# Substitutions in a nanobody designed against a Bacteroidales nucleotidyltransferase

The target is a nucleotidyltransferase from Bacteroidales, or possibly one domain of it. The site spans a helical face, a neighboring strand and nearby loops.

Target: MKLIELNLQRILDLCRKHKVKTLSVFGSILTDRFNDQSDVDLLVDFEPIDHDTFDYVGNYFDLKDSLEQLFNRKVDLIEYGKNLNPIFKALVDKKKQLIYG

Starting nanobody: EVQLLESGGGLVQAGDSLRLSCAASGRTSDILLVGWFRQAPGKEREFVAAINWSKGSTYYADSVKGRFTISRDNAKNTVYLQMNSLKPEDTAIYYCAAIGKDDHVLTTSPFGWGYWGQGTQVTVSS

Structure prediction before any mutation:
Amino acid sequence: MKLIELNLQRILDLCRKHKVKTLSVFGSILTDRFNDQSDVDLLVDFEPIDHDTFDYVGNYFDLKDSLEQLFNRKVDLIEYGKNLNPIFKALVDKKKQLIYG
Amino acid sequence: EVQLLESGGGLVQAGDSLRLSCAASGRTSDILLVGWFRQAPGKEREFVAAINWSKGSTYYADSVKGRFTISRDNAKNTVYLQMNSLKPEDTAIYYCAAIGKDDHVLTTSPFGWGYWGQGTQVTVSS
């Protein structure tokens, strides 16, 4: 995961700025198939935040855009939650790697 | 529950404009985010645009920035997608979708969106 290692401090700063509880990678970045054309697949869990006083949707999109700018490629950012597809959740829980939190 | 009904699709020529509508009904106070996805033949469903239901802030896929505008009419519980400068590559079935407030999964992937319309066909000929 050279892309993560090269950018680690900036990723940590973005996670603190955007109230991230945990951030994990999954998908091709954990395999030998990852290349310069690959998307970066990320799983995010945010700190508990009052939706009335905080723009949760805006925060999500701002984080996604910042990570895409940092990595200079598409980022598939998925919030971890109860309504995540159960088959997908089980698969990613086996193969994800924590990078923040 | 939330029901979504799209309309406004059709056949147009390259360079034309078209406006899609998505009428929301049911427990519309439960909506956090409304958006549009599209699926071209042989391709996967892809994110196009979204609007924060209560706050009105908007978000766009790079491929449509500057050409498409998403908006909401509060009086009609309706979300619009104004598509300008249409290209043949915009040809697709366009789906309205929503994310509810409770136990939401924010994503631009289809998997996190809990409510879907039936789709409306947009065909852009050269």
């Amino acid at each position: 995961m050279k892309l993560i290692e090269l950018n680690l401090q900036r990723i940590l700063d973005l996670c603190r700025k955007h109230k991230v509880k945990t951030l994990s990678v999954f998908g091709s970045i954990l395999t030998d198939r990852f290349n310069d054309q690959s998307d970066v697949d990320l799983l995010v869990d945010f700190e508990p935040i009052d939706h009335d006083t905080f723009d949760y949707v805006g925060n999500y999109f701002d984080l996604k855009d910042s990570l895409e700018q940092l990595f200079n490629r598409k980022v598939d950012l998925i919030e971890y939650g109860k309504n995540l597809n159960p088959i997908f959740k089980a698969l990613v829980d086996k193969k994800k790697q924590l990078i923040y939190g | 529950e939330v029901q979504l009904l799209e309309s406004g699709g059709g056949l147009v020529q390259a360079g034309d404009s078209l406006r899609l509508s998505c009428a929301a009904s049911g427990r519309t106070s439960d909506i956090l985010l409304v958006g549009w996805f599209r699926q071209a033949p042989g391709k996967e469903r892809e994110f196009v645009a979204a609007i924060n239901w209560s706050k009105g802030s908007t978000y766009y896929a790079d491929s449509v920035k500057g050409r498409f505008t998403i908006s909401r009419d509060n009086a009609k519980n309706t979300v619009y997608l104004q598509m300008n400068s249409l290209k043949p590559e915009d040809t697709a079935i366009y789906y309205c979708a929503a994310i509810g407030k409770d136990d939401h999964v924010l994503t631009t992937s289809p998997f996190g969106w809990g409510y879907w319309g039936q789709g409306t066909q947009v065909t852009v000929s050269s």

All structures and binding effects here are predictions from modelled interfaces, not measurements. Numbering is sequential along each chain.

Initially, the binder's CDR1, CDR2 and framework cover target Val57 and Phe61, while CDR3 pairs its backbone with target Glu79. Each step modifies the baseline, the best design so far.

## Thr107→Lys

Thr107 in CDR3 grazes target Tyr60, Leu77 and Ile78. With lysine, predicted affinity decreases sharply. Lys107 packs against target Ile78, and binder Asp103 leaves target Lys82. A long, charged side chain probably fits poorly in these largely nonpolar surroundings.

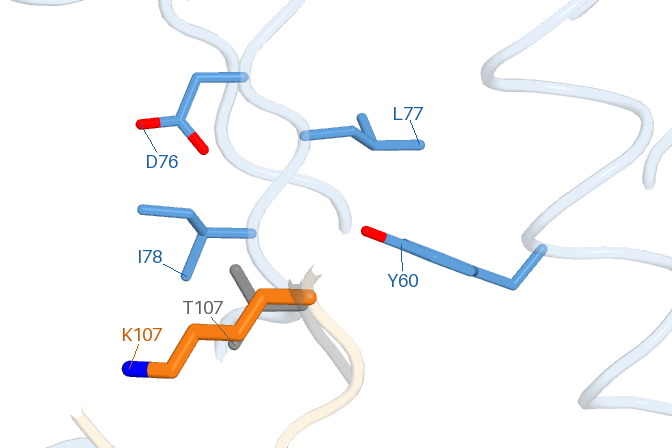
Thr107→Lys near target Tyr60, Leu77 and Ile78, with the old side chain gray, the new one orange and target residues blue. Here and below, any dashes link polar atoms that lie close in one sampled model; the text follows the consensus of the predictions, so the two can differ.

## Leu32→Ile/Asp102→Glu/Val105→Ile/Leu106→Arg

Leu32 in CDR1 contacts target Val57. In CDR3, Asp102 brushes target Asn83, Val105 meets target Asn83 and Leu84, and Leu106 lies against target Tyr56, Val57, Tyr60 and Glu79. This variant is predicted to bind much more weakly, and its placement is uncertain. Burying arginine in leucine's hydrophobic niche is a plausible cause, though no substitution is isolated.

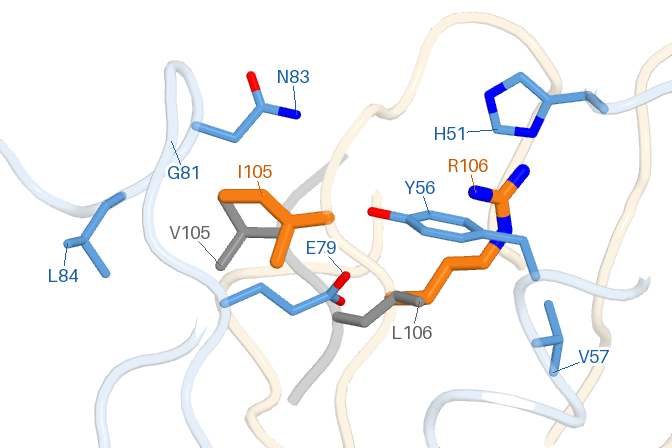
Leu106→Arg and Val105→Ile with target Tyr56, Val57, Glu79, Asn83 and Leu84.

## Leu106→Ile

Besides filling that niche, Leu106 hydrogen-bonds through its backbone to target Glu79. Isoleucine is predicted to impair binding. The hydrogen bonds survive and nearby binder residues gain contacts, but packing against Glu79 disappears, suggesting that leucine's shape matters as well as its hydrophobicity.

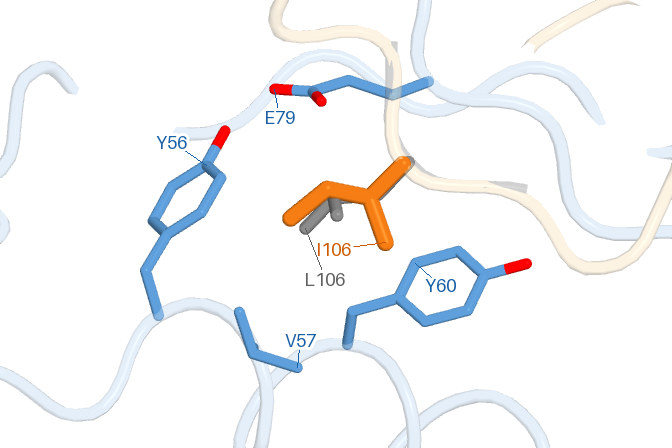
Leu106→Ile among target Tyr56, Val57, Tyr60 and Glu79.

## Thr107→Ser

Serine removes a methyl group from the threonine beside target Tyr60, Leu77 and Ile78. Predicted affinity is essentially unchanged, and the baseline stands. Ser107 contacts target Ile78, so a small hydroxyl-bearing residue appears sufficient.

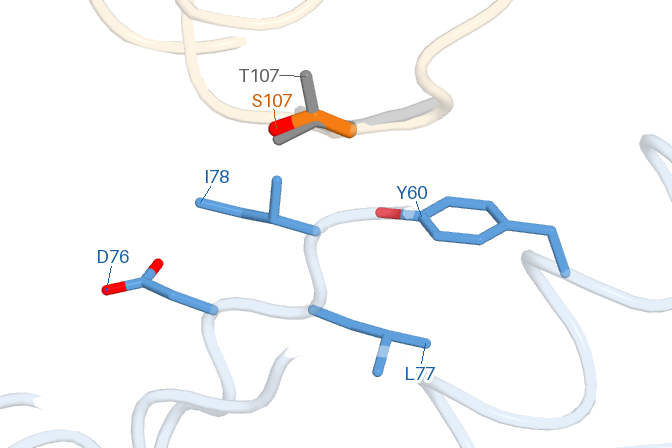
Thr107→Ser beside target Tyr60, Leu77 and Ile78.

## Val105→Pro

Val105 rests on target Asn83 and Leu84. Proline is expected to make little difference and is not retained. It touches target Ile78, Glu79 and Leu84, while binder His104 loses its contact with target Tyr56 and its hydrogen bond to Glu79. Gains and losses may cancel.

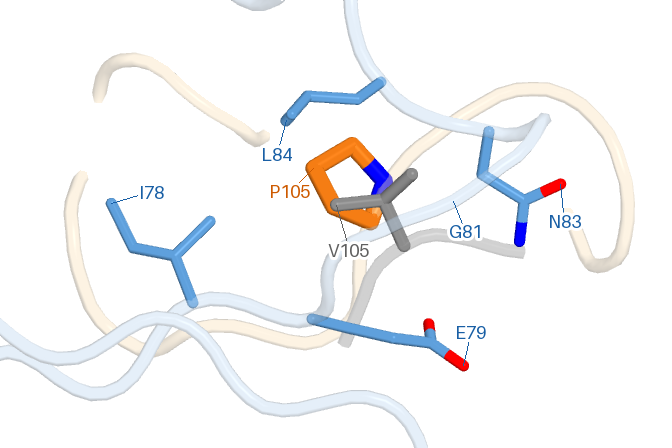
Val105→Pro with target Ile78, Glu79, Asn83 and Leu84.

## Asn52→Phe

Asn52 in CDR2 only skims target Asp55 and Val57. The phenylalanine variant is predicted to bind more weakly. Its ring packs against both residues, but may crowd the helix or shield the aspartate from water.

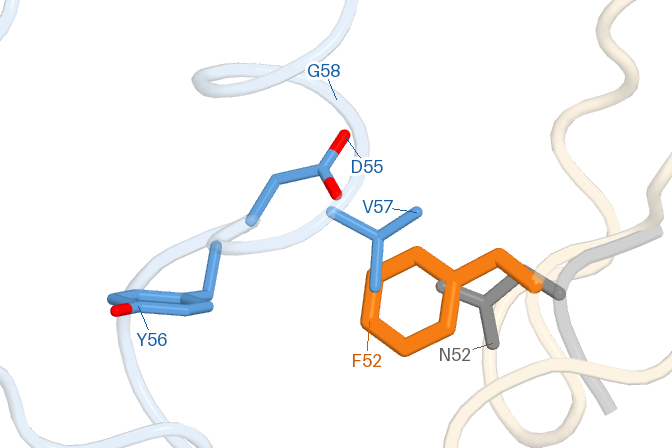
Asn52→Phe near target Asp55 and Val57.

## Thr107→Ile

Isoleucine replaces the hydroxyl of Thr107, near target Tyr60, Leu77 and Ile78, with a larger nonpolar group. This is expected to hurt badly, and no reliable binding arrangement emerges. Together with lysine and serine, it suggests that space here is limited.

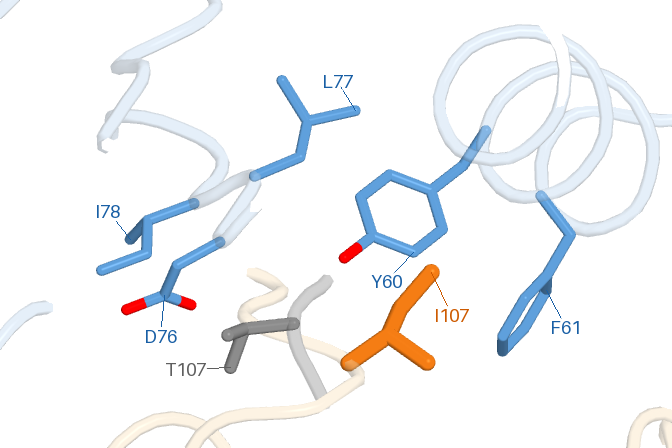
Thr107→Ile overlaid on the earlier design's pose, near target Tyr60, Leu77 and Ile78.

## Ser109→Gln

Ser109 in CDR3 has no persistent contact with the target. With glutamine, predicted affinity increases, and this variant becomes the baseline. Gln109 hydrogen-bonds to target Asp76, probably because its longer side chain spans a gap that serine cannot.

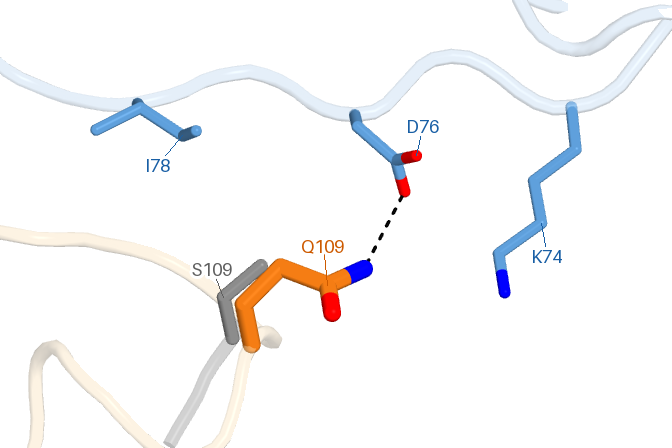
Ser109→Gln with target Lys74, Asp76 and Ile78.

## Asp103→Asn

Asp103 contacts target Lys82 and Asn83, with a backbone hydrogen bond to the latter. Asparagine leaves predicted binding about the same and is not adopted here. Asn103 has only a glancing contact with Asn83, but the backbone of binder His104 takes over the hydrogen bond. The negative charge seems dispensable.

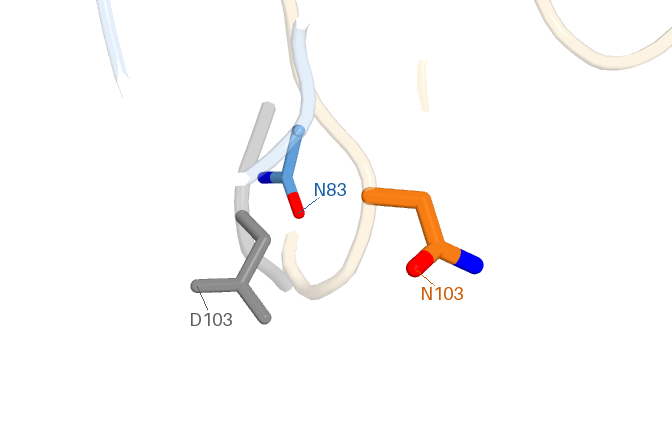
Asp103→Asn beside target Asn83, with the old binder overlaid on the new pose.

## Asp103→Phe

An aromatic ring replaces the same aspartate next to target Lys82 and Asn83. It is expected to hurt. Phe103 packs against Asn83, and binder Thr108 loses a backbone hydrogen bond to target Tyr60. This polar edge may suit small polar residues better.

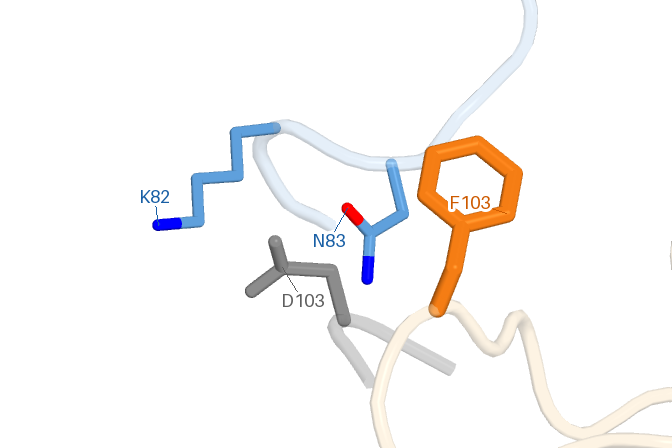
Asp103→Phe near target Lys82 and Asn83.

## Phe111→His

In the baseline, Phe111 of CDR3 lies against target Ile78 and Phe88. Predicted affinity decreases with histidine. His111 loses Phe88 and scarcely reaches Ile78, so the smaller, more polar ring apparently covers this hydrophobic patch less well.

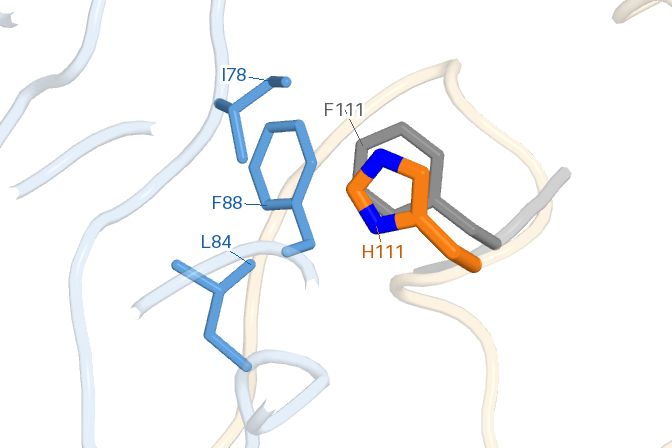
Phe111→His with target Ile78, Leu84 and Phe88.

## Lys101→Leu/Asp103→Asn/Gln109→Arg/Gly114→Ala

Within CDR3, Lys101 and Gly114 lack stable target contacts, Asp103 meets target Lys82 and Asn83, and Gln109 bonds to target Asp76. The combination is predicted to bind more tightly, and all four substitutions enter the baseline.

Leu101 reaches target His51, Asn103 contacts Asn83, and Arg109 forms a salt bridge with Asp76 while touching target Ile78. Ala114 remains away from the target, and binder Thr108 loses contacts with target Tyr60 and Lys64. The gain cannot be assigned to any one substitution.

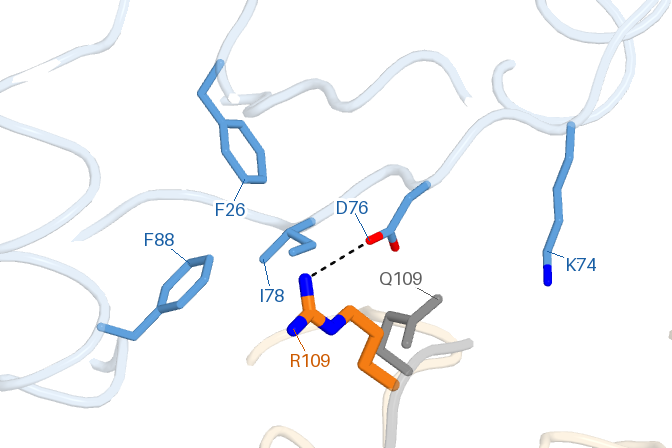
Gln109→Arg with target Lys74, Asp76, Ile78 and Phe88.

## Asn52→Gly

Glycine removes the side chain that lightly touches target Asp55 and Val57. It is predicted to improve binding and is carried forward. Binder Ala50 replaces Phe47 against target Phe61, binder Ser57 hydrogen-bonds to target Asp55, and binder Tyr59 shifts from target Val57 and Gly58 to Lys64. Less bulk may let CDR2 settle better on the helix, consistent with the phenylalanine result.

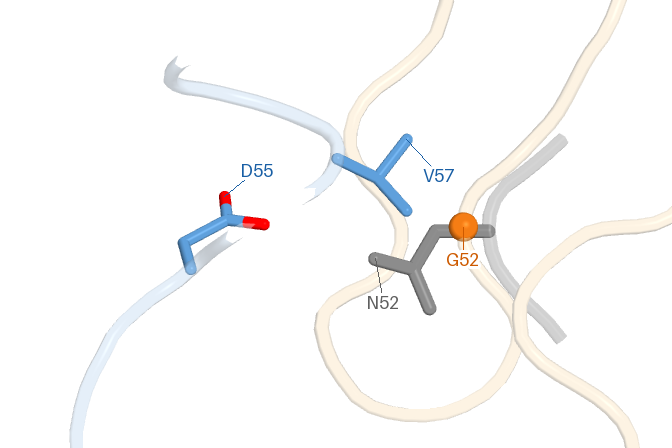
Asn52→Gly beside target Asp55 and Val57.

## Arg109→Gln

Arg109 pairs with target Asp76 and contacts target Ile78. Restoring glutamine has little effect on predicted affinity, so arginine stays. Gln109 still touches Asp76, and binder Thr108 regains target Lys64. The salt bridge therefore seems unnecessary when another long polar residue takes its place.

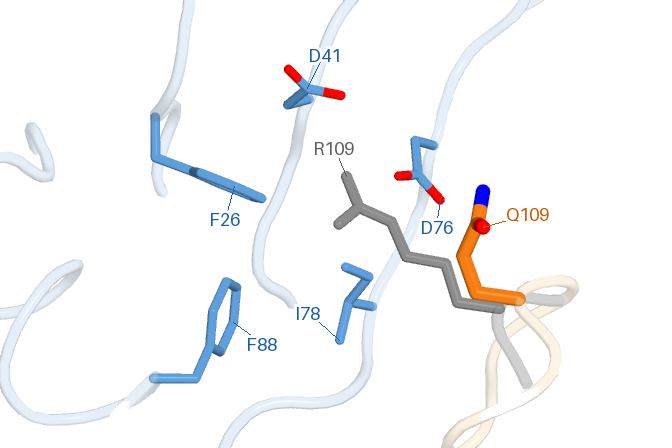
Arg109→Gln near target Asp41, Asp76 and Ile78.

## Leu32→Phe/Leu101→Tyr/Thr108→Leu/Arg109→Phe

Leu32 contacts target His51 and Val57, and Leu101 also meets His51. Thr108 grazes target Tyr60, Phe61, Lys64 and Asp76, while Arg109 holds the salt bridge. Together, the substitutions are predicted to impair binding.

Phe32 adds target Tyr56, Tyr101 keeps His51, Leu108 contacts Lys64, and Phe109 covers target Asp76 and Ile78. Binder Ala50, Asn103 and His104 each lose a contact. Crowding, or a nonpolar ring against aspartate, could contribute, but the effects are not separable.

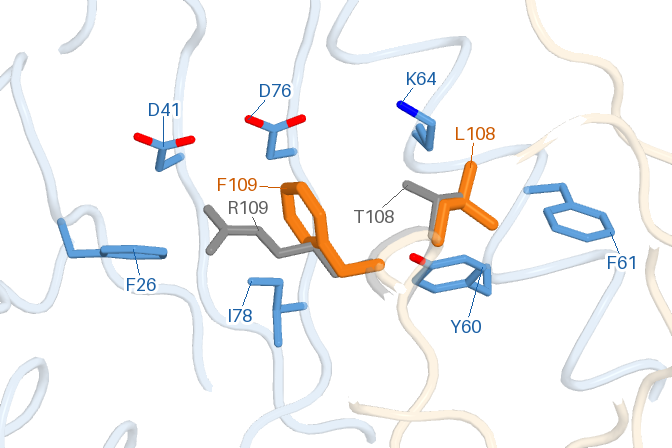
Arg109→Phe and Thr108→Leu with target Tyr60, Lys64, Asp76 and Ile78.

## Leu101→Gln

Leu101 leans on target His51. The glutamine variant is predicted to bind about as tightly, and leucine is kept. Gln101 makes no lasting target contact, suggesting that this contact with His51 contributes little.

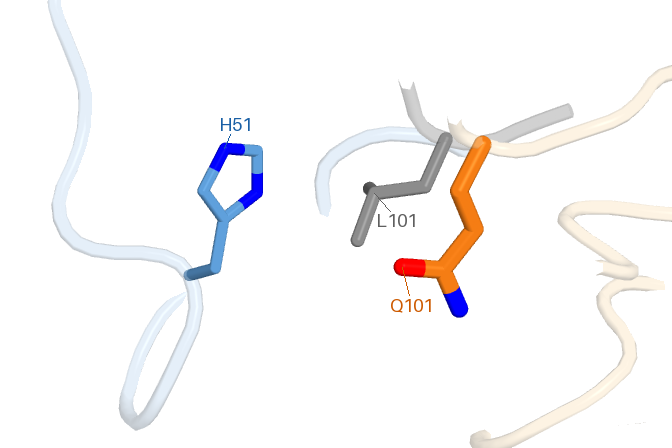
Leu101→Gln near target His51.

## Gly52→Met/Val105→Ile/Arg109→Tyr/Phe111→Ile

Gly52 lies close to target Val57, and Val105 contacts target Glu79, Asn83 and Leu84. Arg109 pairs with target Asp76, and Phe111 covers target Ile78, Leu84 and Phe88. Predicted affinity decreases greatly with this set.

Tyr109 hydrogen-bonds to target Asp41 and Asp76, but Ile105 loses Glu79 and Ile111 keeps only Phe88. Met52 packs on Val57, while binder Leu33 and Ala50 leave target Phe61. Added bulk at 52 and poorer coverage at 111 would fit the single substitutions, although neither is isolated here.

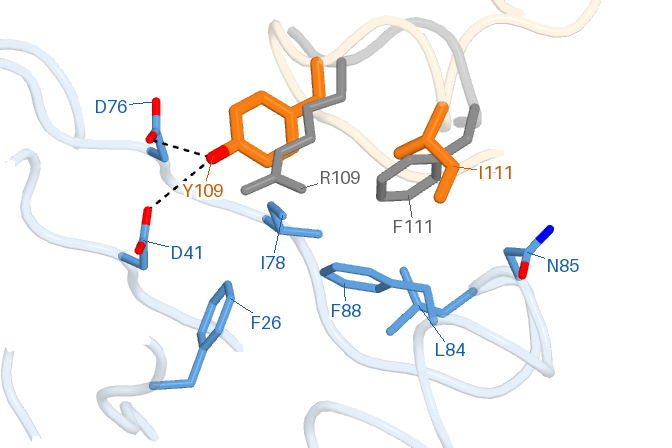
Arg109→Tyr and Phe111→Ile with target Asp41, Asp76, Ile78, Leu84 and Phe88.

## The final design

The best design carries Asn52→Gly/Lys101→Leu/Asp103→Asn/Ser109→Arg/Gly114→Ala. It is predicted to bind much more tightly than the starting nanobody, with a confidently modelled interface.

Final nanobody: EVQLLESGGGLVQAGDSLRLSCAASGRTSDILLVGWFRQAPGKEREFVAAIGWSKGSTYYADSVKGRFTISRDNAKNTVYLQMNSLKPEDTAIYYCAAIGLDNHVLTTRPFGWAYWGQGTQVTVSS

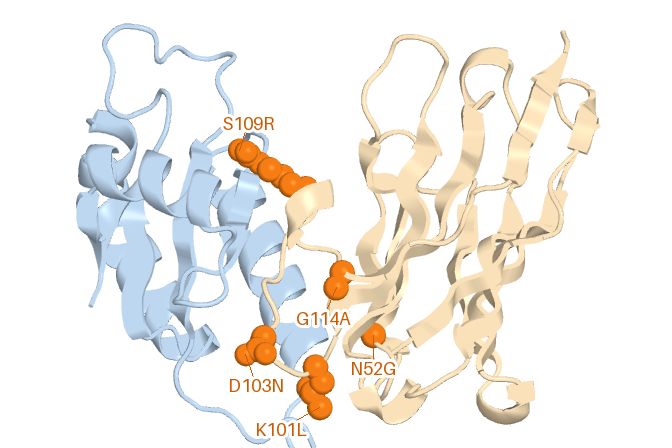
The final complex, with the target pale blue, the binder pale orange and side chains that differ from the start as orange spheres.

## What the predictions favor

CDR3 carries the core of the interface. The predictions favor leucine at binder position 106, against target Tyr56 and Tyr60 and backbone-paired with Glu79, and phenylalanine at 111 over target Ile78, Leu84 and Phe88. Position 109 suits a long polar residue, glutamine or arginine, that reaches target Asp76. Binder Leu32, Leu33, Ala50 and Tyr59 cover the helix around target Val57 and Phe61, and His104 bonds to Glu79, though these contacts are not tested individually.

Small residues are favored at two binder positions: glycine at 52, and threonine or serine at 107. There is more latitude at 101 (leucine or glutamine), 103 (aspartate or asparagine) and 105 (valine or proline). The predictions argue against lysine or isoleucine at 107, isoleucine at 106, histidine at 111, and phenylalanine at 52 or 103, even where the replacement adds contacts.